# A helical minibinder for a bacterial RNase H type-1 domain

## The site

The site on this bacterial RNase H type-1 domain-containing protein posed a problem of mixed chemistry. A tryptophan and several leucines lay among charged side chains, mostly lysines and arginines, so a binder had to cover nonpolar surface without stranding the nearby charges. Every structure and binding outcome described here was predicted by computation, and none was measured.

Target sequence: MKSLGSENRLVIYIDGASRGNPGKAGAGIWVANGDGKKISEVSRFLGHKTNNQAEYWALLLGLREAKRLGGRTLQIFTDSELVERQIKGVYRVRDLNLKDLHKAVLQNLKTFVSFEIQAIPREENKEADRLANQAIQRKIANEEGRELKKLR

Starting binder, 72 residues: MSEAVEEAKDSAQFILDLLAMIYSILKDHAKSKSDDSKDAKHASNTVKQFLEILVEMLKEEAEEREEKKEEQ

Structure prediction before any mutation:
Amino acid sequence: MKSLGSENRLVIYIDGASRGNPGKAGAGIWVANGDGKKISEVSRFLGHKTNNQAEYWALLLGLREAKRLGGRTLQIFTDSELVERQIKGVYRVRDLNLKDLHKAVLQNLKTFVSFEIQAIPREENKEADRLANQAIQRKIANEEGRELKKLR
Amino acid sequence: MSEAVEEAKDSAQFILDLLAMIYSILKDHAKSKSDDSKDAKHASNTVKQFLEILVEMLKEEAEEREEKKEEQ
């Protein structure tokens, strides 16, 4: 049945955000099923990371979420041309701090039946961007709340 | 209650997934014939990245528990 096949296909938007390079970083993952219905969101603080590390971590966490949801075929959208081209094998991974992350992503991708990854304009990746920045904003707010409690 | 158990189970599974990724990186590095100190440093930096995320996740869990207590 066609509806059964759509349950195994996921569309995943990922974004890694960093406030500085390196800086406070967050991952945003927005997942839809094959019918285009949103079925999951992830917003996770990543500690301190460079922009490219945050992008790779968002992709790794997106793949974990896809497995948790039972995805078998993936359409992955990122606004990072670097990540897309490195995953496609068009660009070498020269940054030694990215080599193991890149390898981990490739190993995780092999566990799916198939995948496609495409770079998209930032304005088309708004939900993942919102989630990544919310993780950073939550961390900042929590730190400010603790500072206020200390001053009392 | 069943929702709280499912959240705890998901958090535990995420920790296990992170640890499995760390193990895989260390295993691949141990099999490498390259003993270049740069290769060892990169494996260590990657493991550190994974551990930092684990620590931040545990901090978030603790902060959420404190916030729920304050709301009551």
């Amino acid at each position: 049945m066609k509806s059964l096949g759509s349950e195994n296909r996921l569309v995943i938007y990922i974004d890694g955000a960093s406030r500085g390079n390196p800086g406070k970083a967050g991952a945003g993952i927005w997942v839809a099923n094959g019918d285009g219905k949103k079925i999951s969101e992830v917003s996770r603080f990543l500690g301190h990371k460079t922009n490219n590390q945050a992008e790779y971590w968002a992709l790794l966490l997106g793949l974990r979420e896809a497995k948790r949801l039972g995805g078998r075929t993936l359409q992955i959208f990122t606004d990072s041309e670097l990540v897309e081209r490195q995953i496609k094998g068009v660009y070498r991974v020269r940054d030694l701090n990215l080599k193991d992350l890149h390898k981990a992503v490739l190993q995780n991708l092999k566990t799916f039946v198939s995948f496609e990854i495409q770079a998209i304009p930032r304005e088309e990746n708004k939900e993942a961007d919102r989630l990544a920045n919310q993780a950073i904003q939550r961390k900042i707010a929590n730190e400010e709340g603790r500072e206020l409690k200390k001053l009392r | 209650m069943s929702e709280a158990v499912e959240e705890a189970k998901d958090s535990a599974q995420f920790i296990l997934d992170l640890l499995a990724m760390i193990y895989s990186i260390l295993k691949d590095h141990a099999k490498s014939k390259s003993d270049d100190s740069k290769d060892a440093k990169h494996a260590s930096n990657t493991v550190k990245q994974f551990l930092e995320i684990l620590v931040e996740m545990l901090k978030e869990e603790a902060e959420e528990r404190e916030e729920k207590k304050e709301e009551q």

The binder met the target with two helices. Its L18, on the first, and Q49, F50 and I53, on the second, gathered around target W57. Each design was made from the incumbent, the best sequence up to that point, and compared with it. Substitutions were carried forward only when the incumbent changed.

## The tryptophan patch and its borders

The first design carried E52K+I53V. Binder E52 had rested against target G47, hydrogen-bonded to the H48 backbone and formed a salt bridge with K49, while I53 had touched target L46 and W57. The pair ranked worse than the start. No reliable pose emerged, but a lysine facing target K49 would plausibly turn attraction into repulsion.

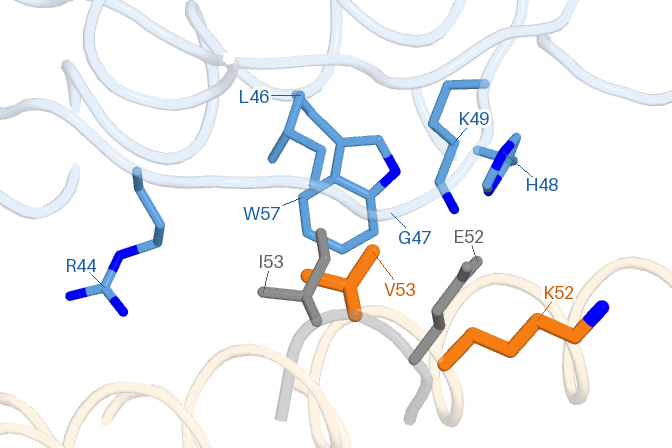
E52K+I53V near target L46, K49 and W57, with old side chains in gray, new ones in orange and target residues in blue. Each close-up shows one of several predicted models, with close polar atoms joined by dashes; the description keeps to bonds found in a majority of the models.

F14Y+E63R altered both helices. Binder F14 had lain against target R44, L61 and R64, and E63 had hydrogen-bonded to target N142 and touched R146. Predicted affinity fell, and the binder could not be placed with confidence. Either a poorly accommodated hydroxyl or an arginine beside target R146 could have been responsible.

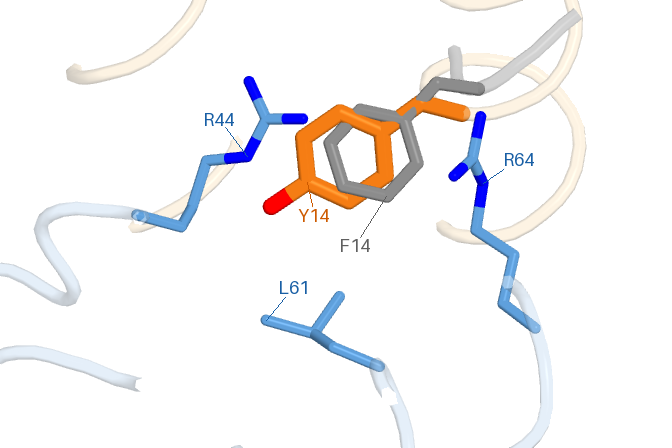
F14Y beside target R44, L61 and R64.

In I53E+E67R, the substitutions fell on the isoleucine covering target L46 and W57 and on a glutamate that only grazed target N142. They were predicted to be damaging. The binding geometry was uncertain, though the cost of burying a carboxylate against nonpolar surface offered a likely explanation.

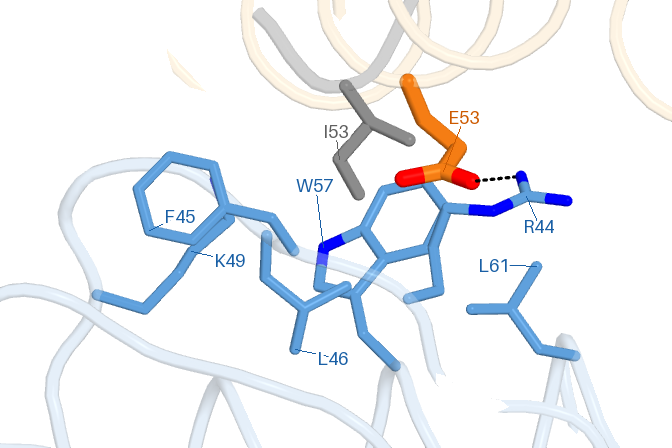
I53E with target L46, K49 and W57.

Q49E+F50E replaced two neighbors. Binder Q49 had contacted target K49, Q53 and W57, hydrogen-bonding to the tryptophan, on which F50 also rested. This design was expected to be a weaker binder. It gave no dependable pose, and the charge at position 50 may have deprived the indole ring of a hydrophobic partner.

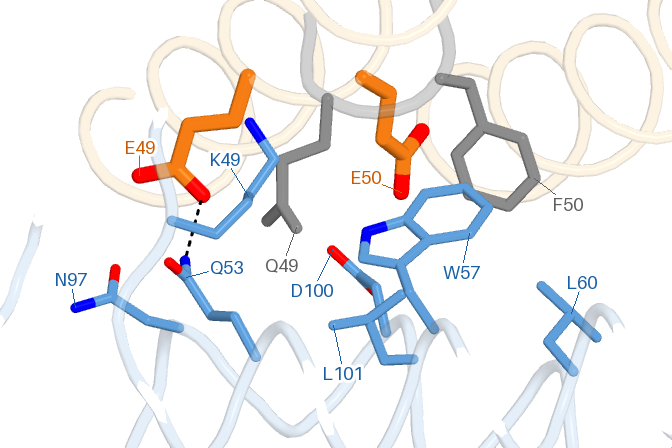
Q49E+F50E around target K49, Q53 and W57.

I53L+E56Q reshaped the side chain on target L46 and W57 and neutralized a glutamate that had touched target F45 and paired with K139. The combination was predicted to impair binding. With the pose unresolved, a lost salt bridge and an ill-fitting leucine both remained possible causes.

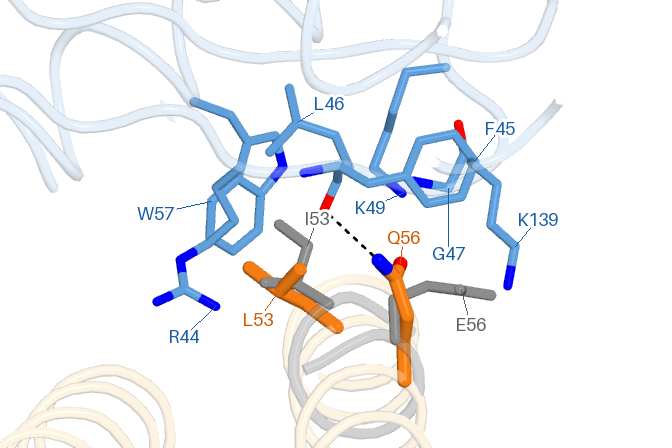
I53L+E56Q with target F45, L46, W57 and K139.

Q49L+F50L put leucines in place of the glutamine that hydrogen-bonded to target W57 and the phenylalanine that leaned on it. The design ranked worse and had no well-defined placement. Leucine could not supply that hydrogen bond, although the change of shape at position 50 might also have mattered.

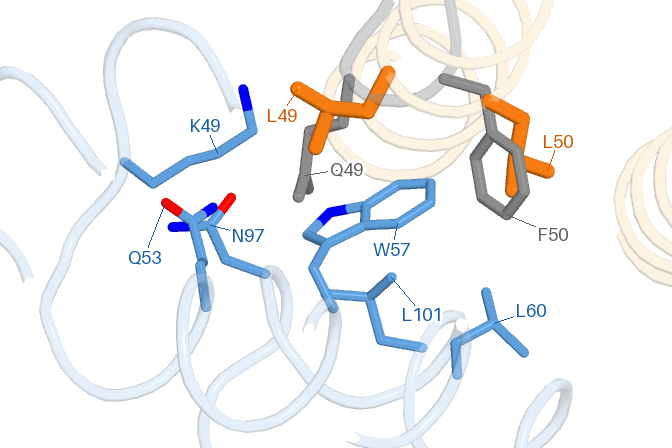
Q49L+F50L near target K49, Q53 and W57.

Q49D+F50I+I53V changed all three second-helix residues on target W57, a group that also reached target L46, K49 and Q53. Predicted affinity rose, and this design became the incumbent. Binder D49 kept the hydrogen bond to target W57 and added a salt bridge and a backbone hydrogen bond with K49, while I50 and V53 both stayed on the tryptophan. Elsewhere, binder I25 met target D100, and E60 hydrogen-bonded to the target F45 backbone. A short acid beside compact hydrophobic residues probably suited this boundary between charged and nonpolar surface, though no single substitution could be credited. I53V had also appeared with E52K, so that earlier result had not ruled out valine.

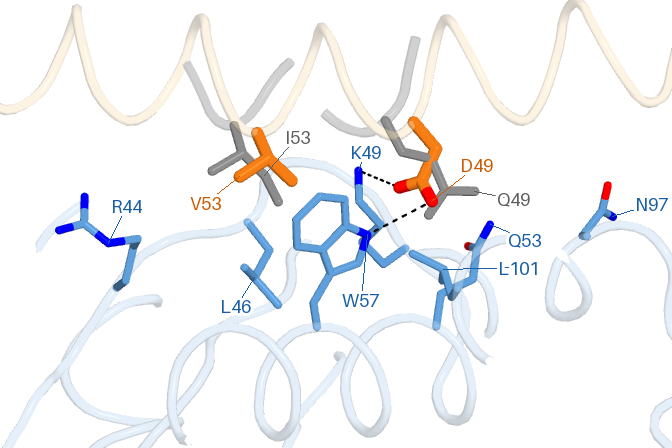
Q49D+I53V with target L46, K49 and W57.

## The flanking contacts and the hydrophobic center

F14Y+E52R was made in this new background, where binder F14 touched target L61 and R64, and E52 still engaged target G47, H48 and K49. It ranked far worse, with no trustworthy pose. Repulsion from target K49 was again a reasonable inference, but the tyrosine's share could not be separated.

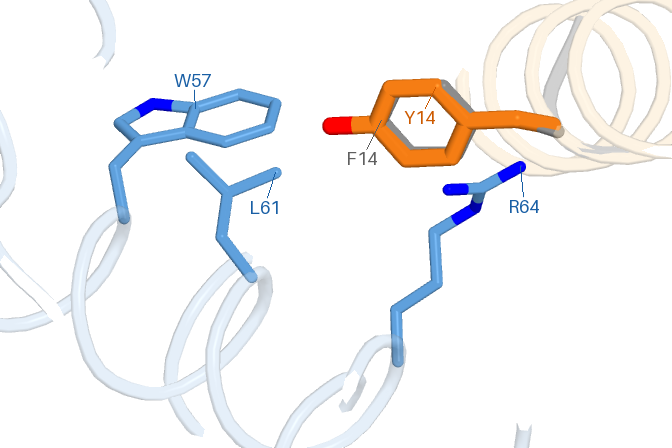
F14Y, laid onto the earlier design's pose, beside target W57, L61 and R64.

F14L+H42R replaced the same phenylalanine and a histidine that had touched target L96 and hydrogen-bonded to its backbone and to D100. The pair was predicted to improve binding and was carried forward. Binder L14 touched only target R64, while R42 stayed against target L96 and formed a salt bridge with D100. Binder D10 gained a salt bridge to target R68, and E60 traded its bond to the target F45 backbone for a salt bridge with R138. Better charge pairing may have explained the gain, as might the smaller side chain at position 14.

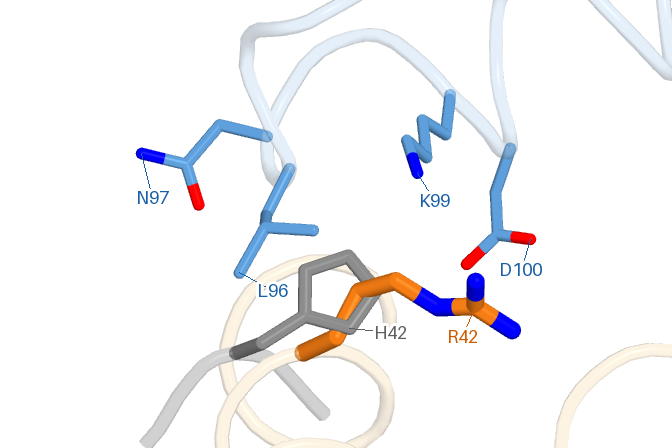
H42R with target L96, N97, K99 and D100.

I50A+V53E+E61I involved binder I50, on target W57; V53, on target L46 and W57; and E61, which had no lasting contact. Predicted affinity fell sharply, and no convincing complex was obtained. Trimming one hydrophobic side chain and charging another probably disrupted the cover over the tryptophan, consistent with the earlier glutamate at position 53.

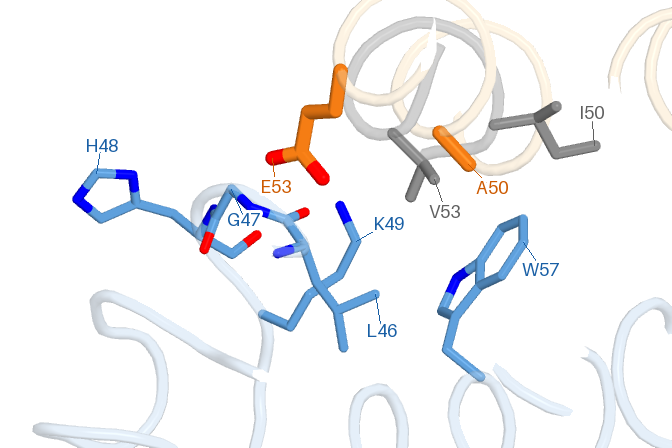
I50A+V53E, superimposed on the earlier design's pose, near target L46, K49 and W57.

L14F+I50L+E70D restored phenylalanine where leucine had touched target R64, exchanged the isoleucine on target W57, and shortened a glutamate paired with target K149. The design ranked worse than the incumbent. Binder F14 touched target L61 as well as R64, and L50 remained on target W57, but D70 found no consistent partner. The lost salt bridge or subtler differences in fit could have outweighed the added contact.

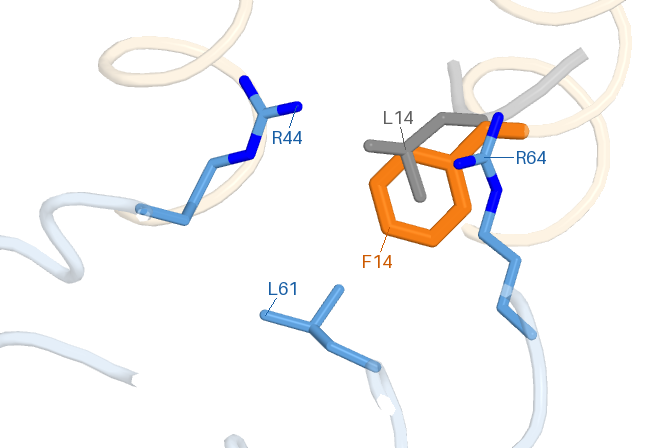
L14F beside target R44, L61 and R64.

## The polar rim

S11D+D17E changed a serine with no regular target contact and an aspartate paired with target R64. These substitutions were predicted to be tolerated, leaving the ranking about level and the incumbent in place. Binder D11 formed a salt bridge with target R44, E17 kept the one with target R64, and L14 reached target L61. Binder D10, however, lost target R68, so gains and losses may have cancelled.

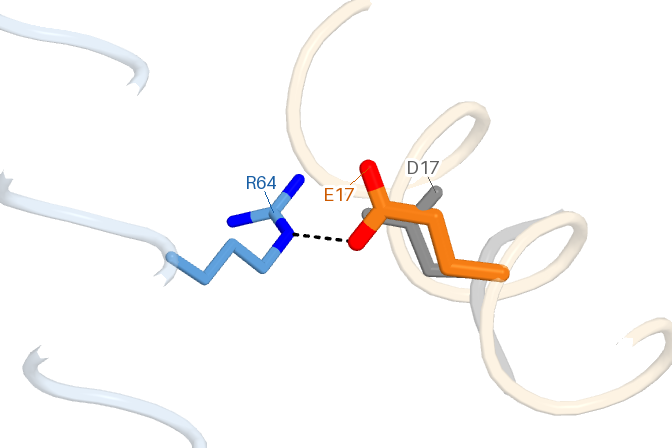
D17E opposite target R64.

L14Y+E52T replaced the leucine on target R64 and the glutamate engaging target G47, H48 and K49. A weaker binder was expected from this combination. Although Y14 lay against target R44, L61 and R64, T52 only brushed the target strand from L46 to K49, and binder M57 lost a contact with target R44. Threonine was probably too short to reproduce the glutamate's polar interactions.

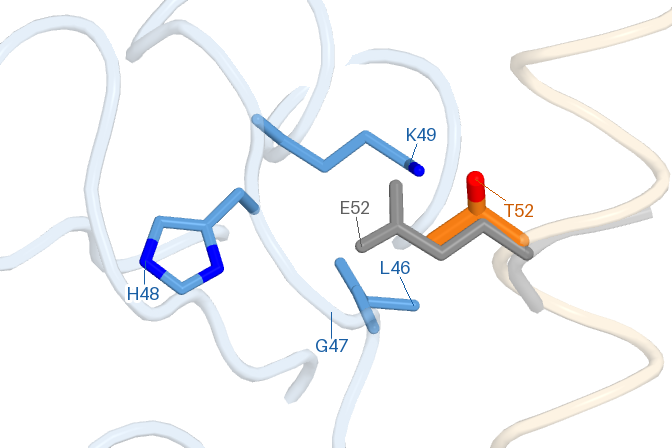
E52T along target L46, G47, H48 and K49.

E52Q+E67D converted that same glutamate to its amide and shortened the one that skimmed target N142. Predicted affinity was essentially unchanged, and the incumbent stood. Binder Q52 preserved the contacts with target G47 and the H48 backbone and hydrogen-bonded to K49, while D67 made no persistent contact. Reach and hydrogen bonding therefore seemed more important at position 52 than a negative charge.

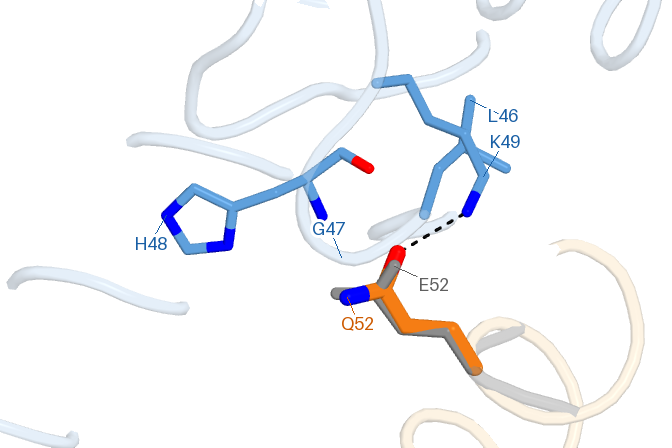
E52Q beside the target strand from L46 to K49.

T46V+M57N replaced a threonine that had touched and hydrogen-bonded to target D100, and the methionine lying against target R44. The substitutions were predicted to be severely damaging. Binder V46 still touched target D100 but offered no hydrogen bond, and N57 scarcely reached target R44. A methyl group in place of a hydroxyl likely left the carboxylate poorly satisfied, though losing the methionine contact may also have contributed.

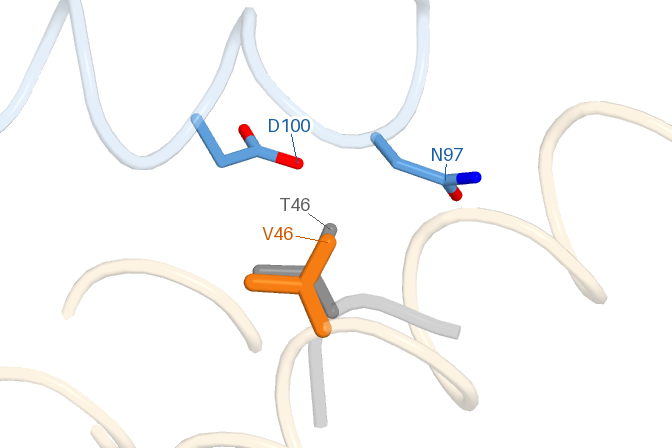
T46V near target N97 and D100.

D28E+T46S lengthened an aspartate paired with target K103 and removed the methyl group from the threonine bonded to target D100. The design ranked better and replaced the incumbent. Binder S46 kept the hydrogen bond and E28 the salt bridge, yet E28 also approached the like charge of target D100, and binder R42 no longer rested on target L96. These contacts did not explain the improvement.

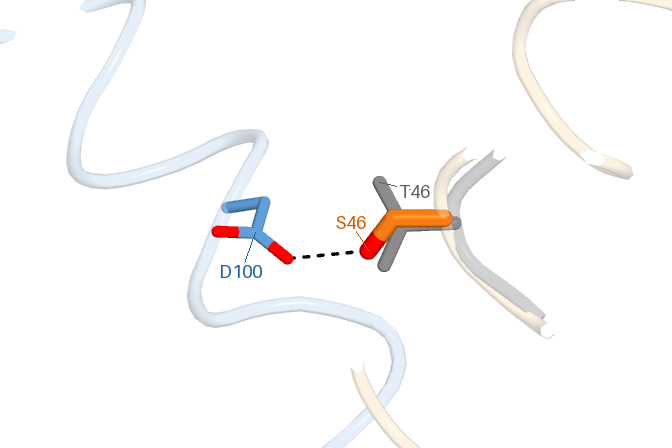
T46S facing target D100.

## The interface as a whole

The best design overall carried F14L+D28E+H42R+T46S+Q49D+F50I+I53V. It ranked far better than the start, and its interface was predicted with confidence.

Final binder: MSEAVEEAKDSAQLILDLLAMIYSILKEHAKSKSDDSKDAKRASNSVKDILEVLVEMLKEEAEEREEKKEEQ

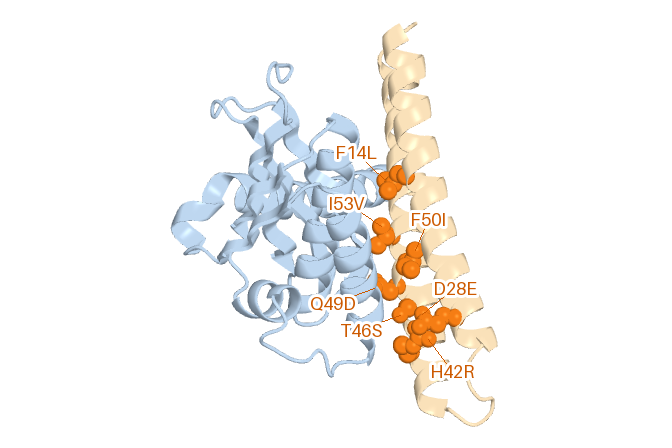
The whole final complex, with the target in pale blue, the binder in pale orange and side chains that differ from the start as orange spheres.

The predictions favored hydrophobic cover for target W57, supplied by binder L18, I50 and V53, next to an aspartate at position 49 that engaged both the tryptophan and target K49. Binder position 52 was best served by glutamate or glutamine, each long enough to reach the target H48 backbone. Around target D100, the preferred arrangement was an arginine at binder position 42 and a small hydroxyl-bearing residue at 46. Leucine at 14 and methionine at 57 lay against target R64 and R44, while binder acids at 10, 17, 28, 56 and 60 paired with target R68, R64, K103, K139 and R138, respectively.

Because substitutions always came in groups, these preferences were inferences, as were the features to avoid. The predictions disfavored designs with a positive charge or a short threonine at binder position 52, glutamate or leucine at 50 or 53, alanine at 50, or an aromatic residue in place of L14. They also weighed heavily against giving up the hydroxyl at 46 together with the methionine at 57.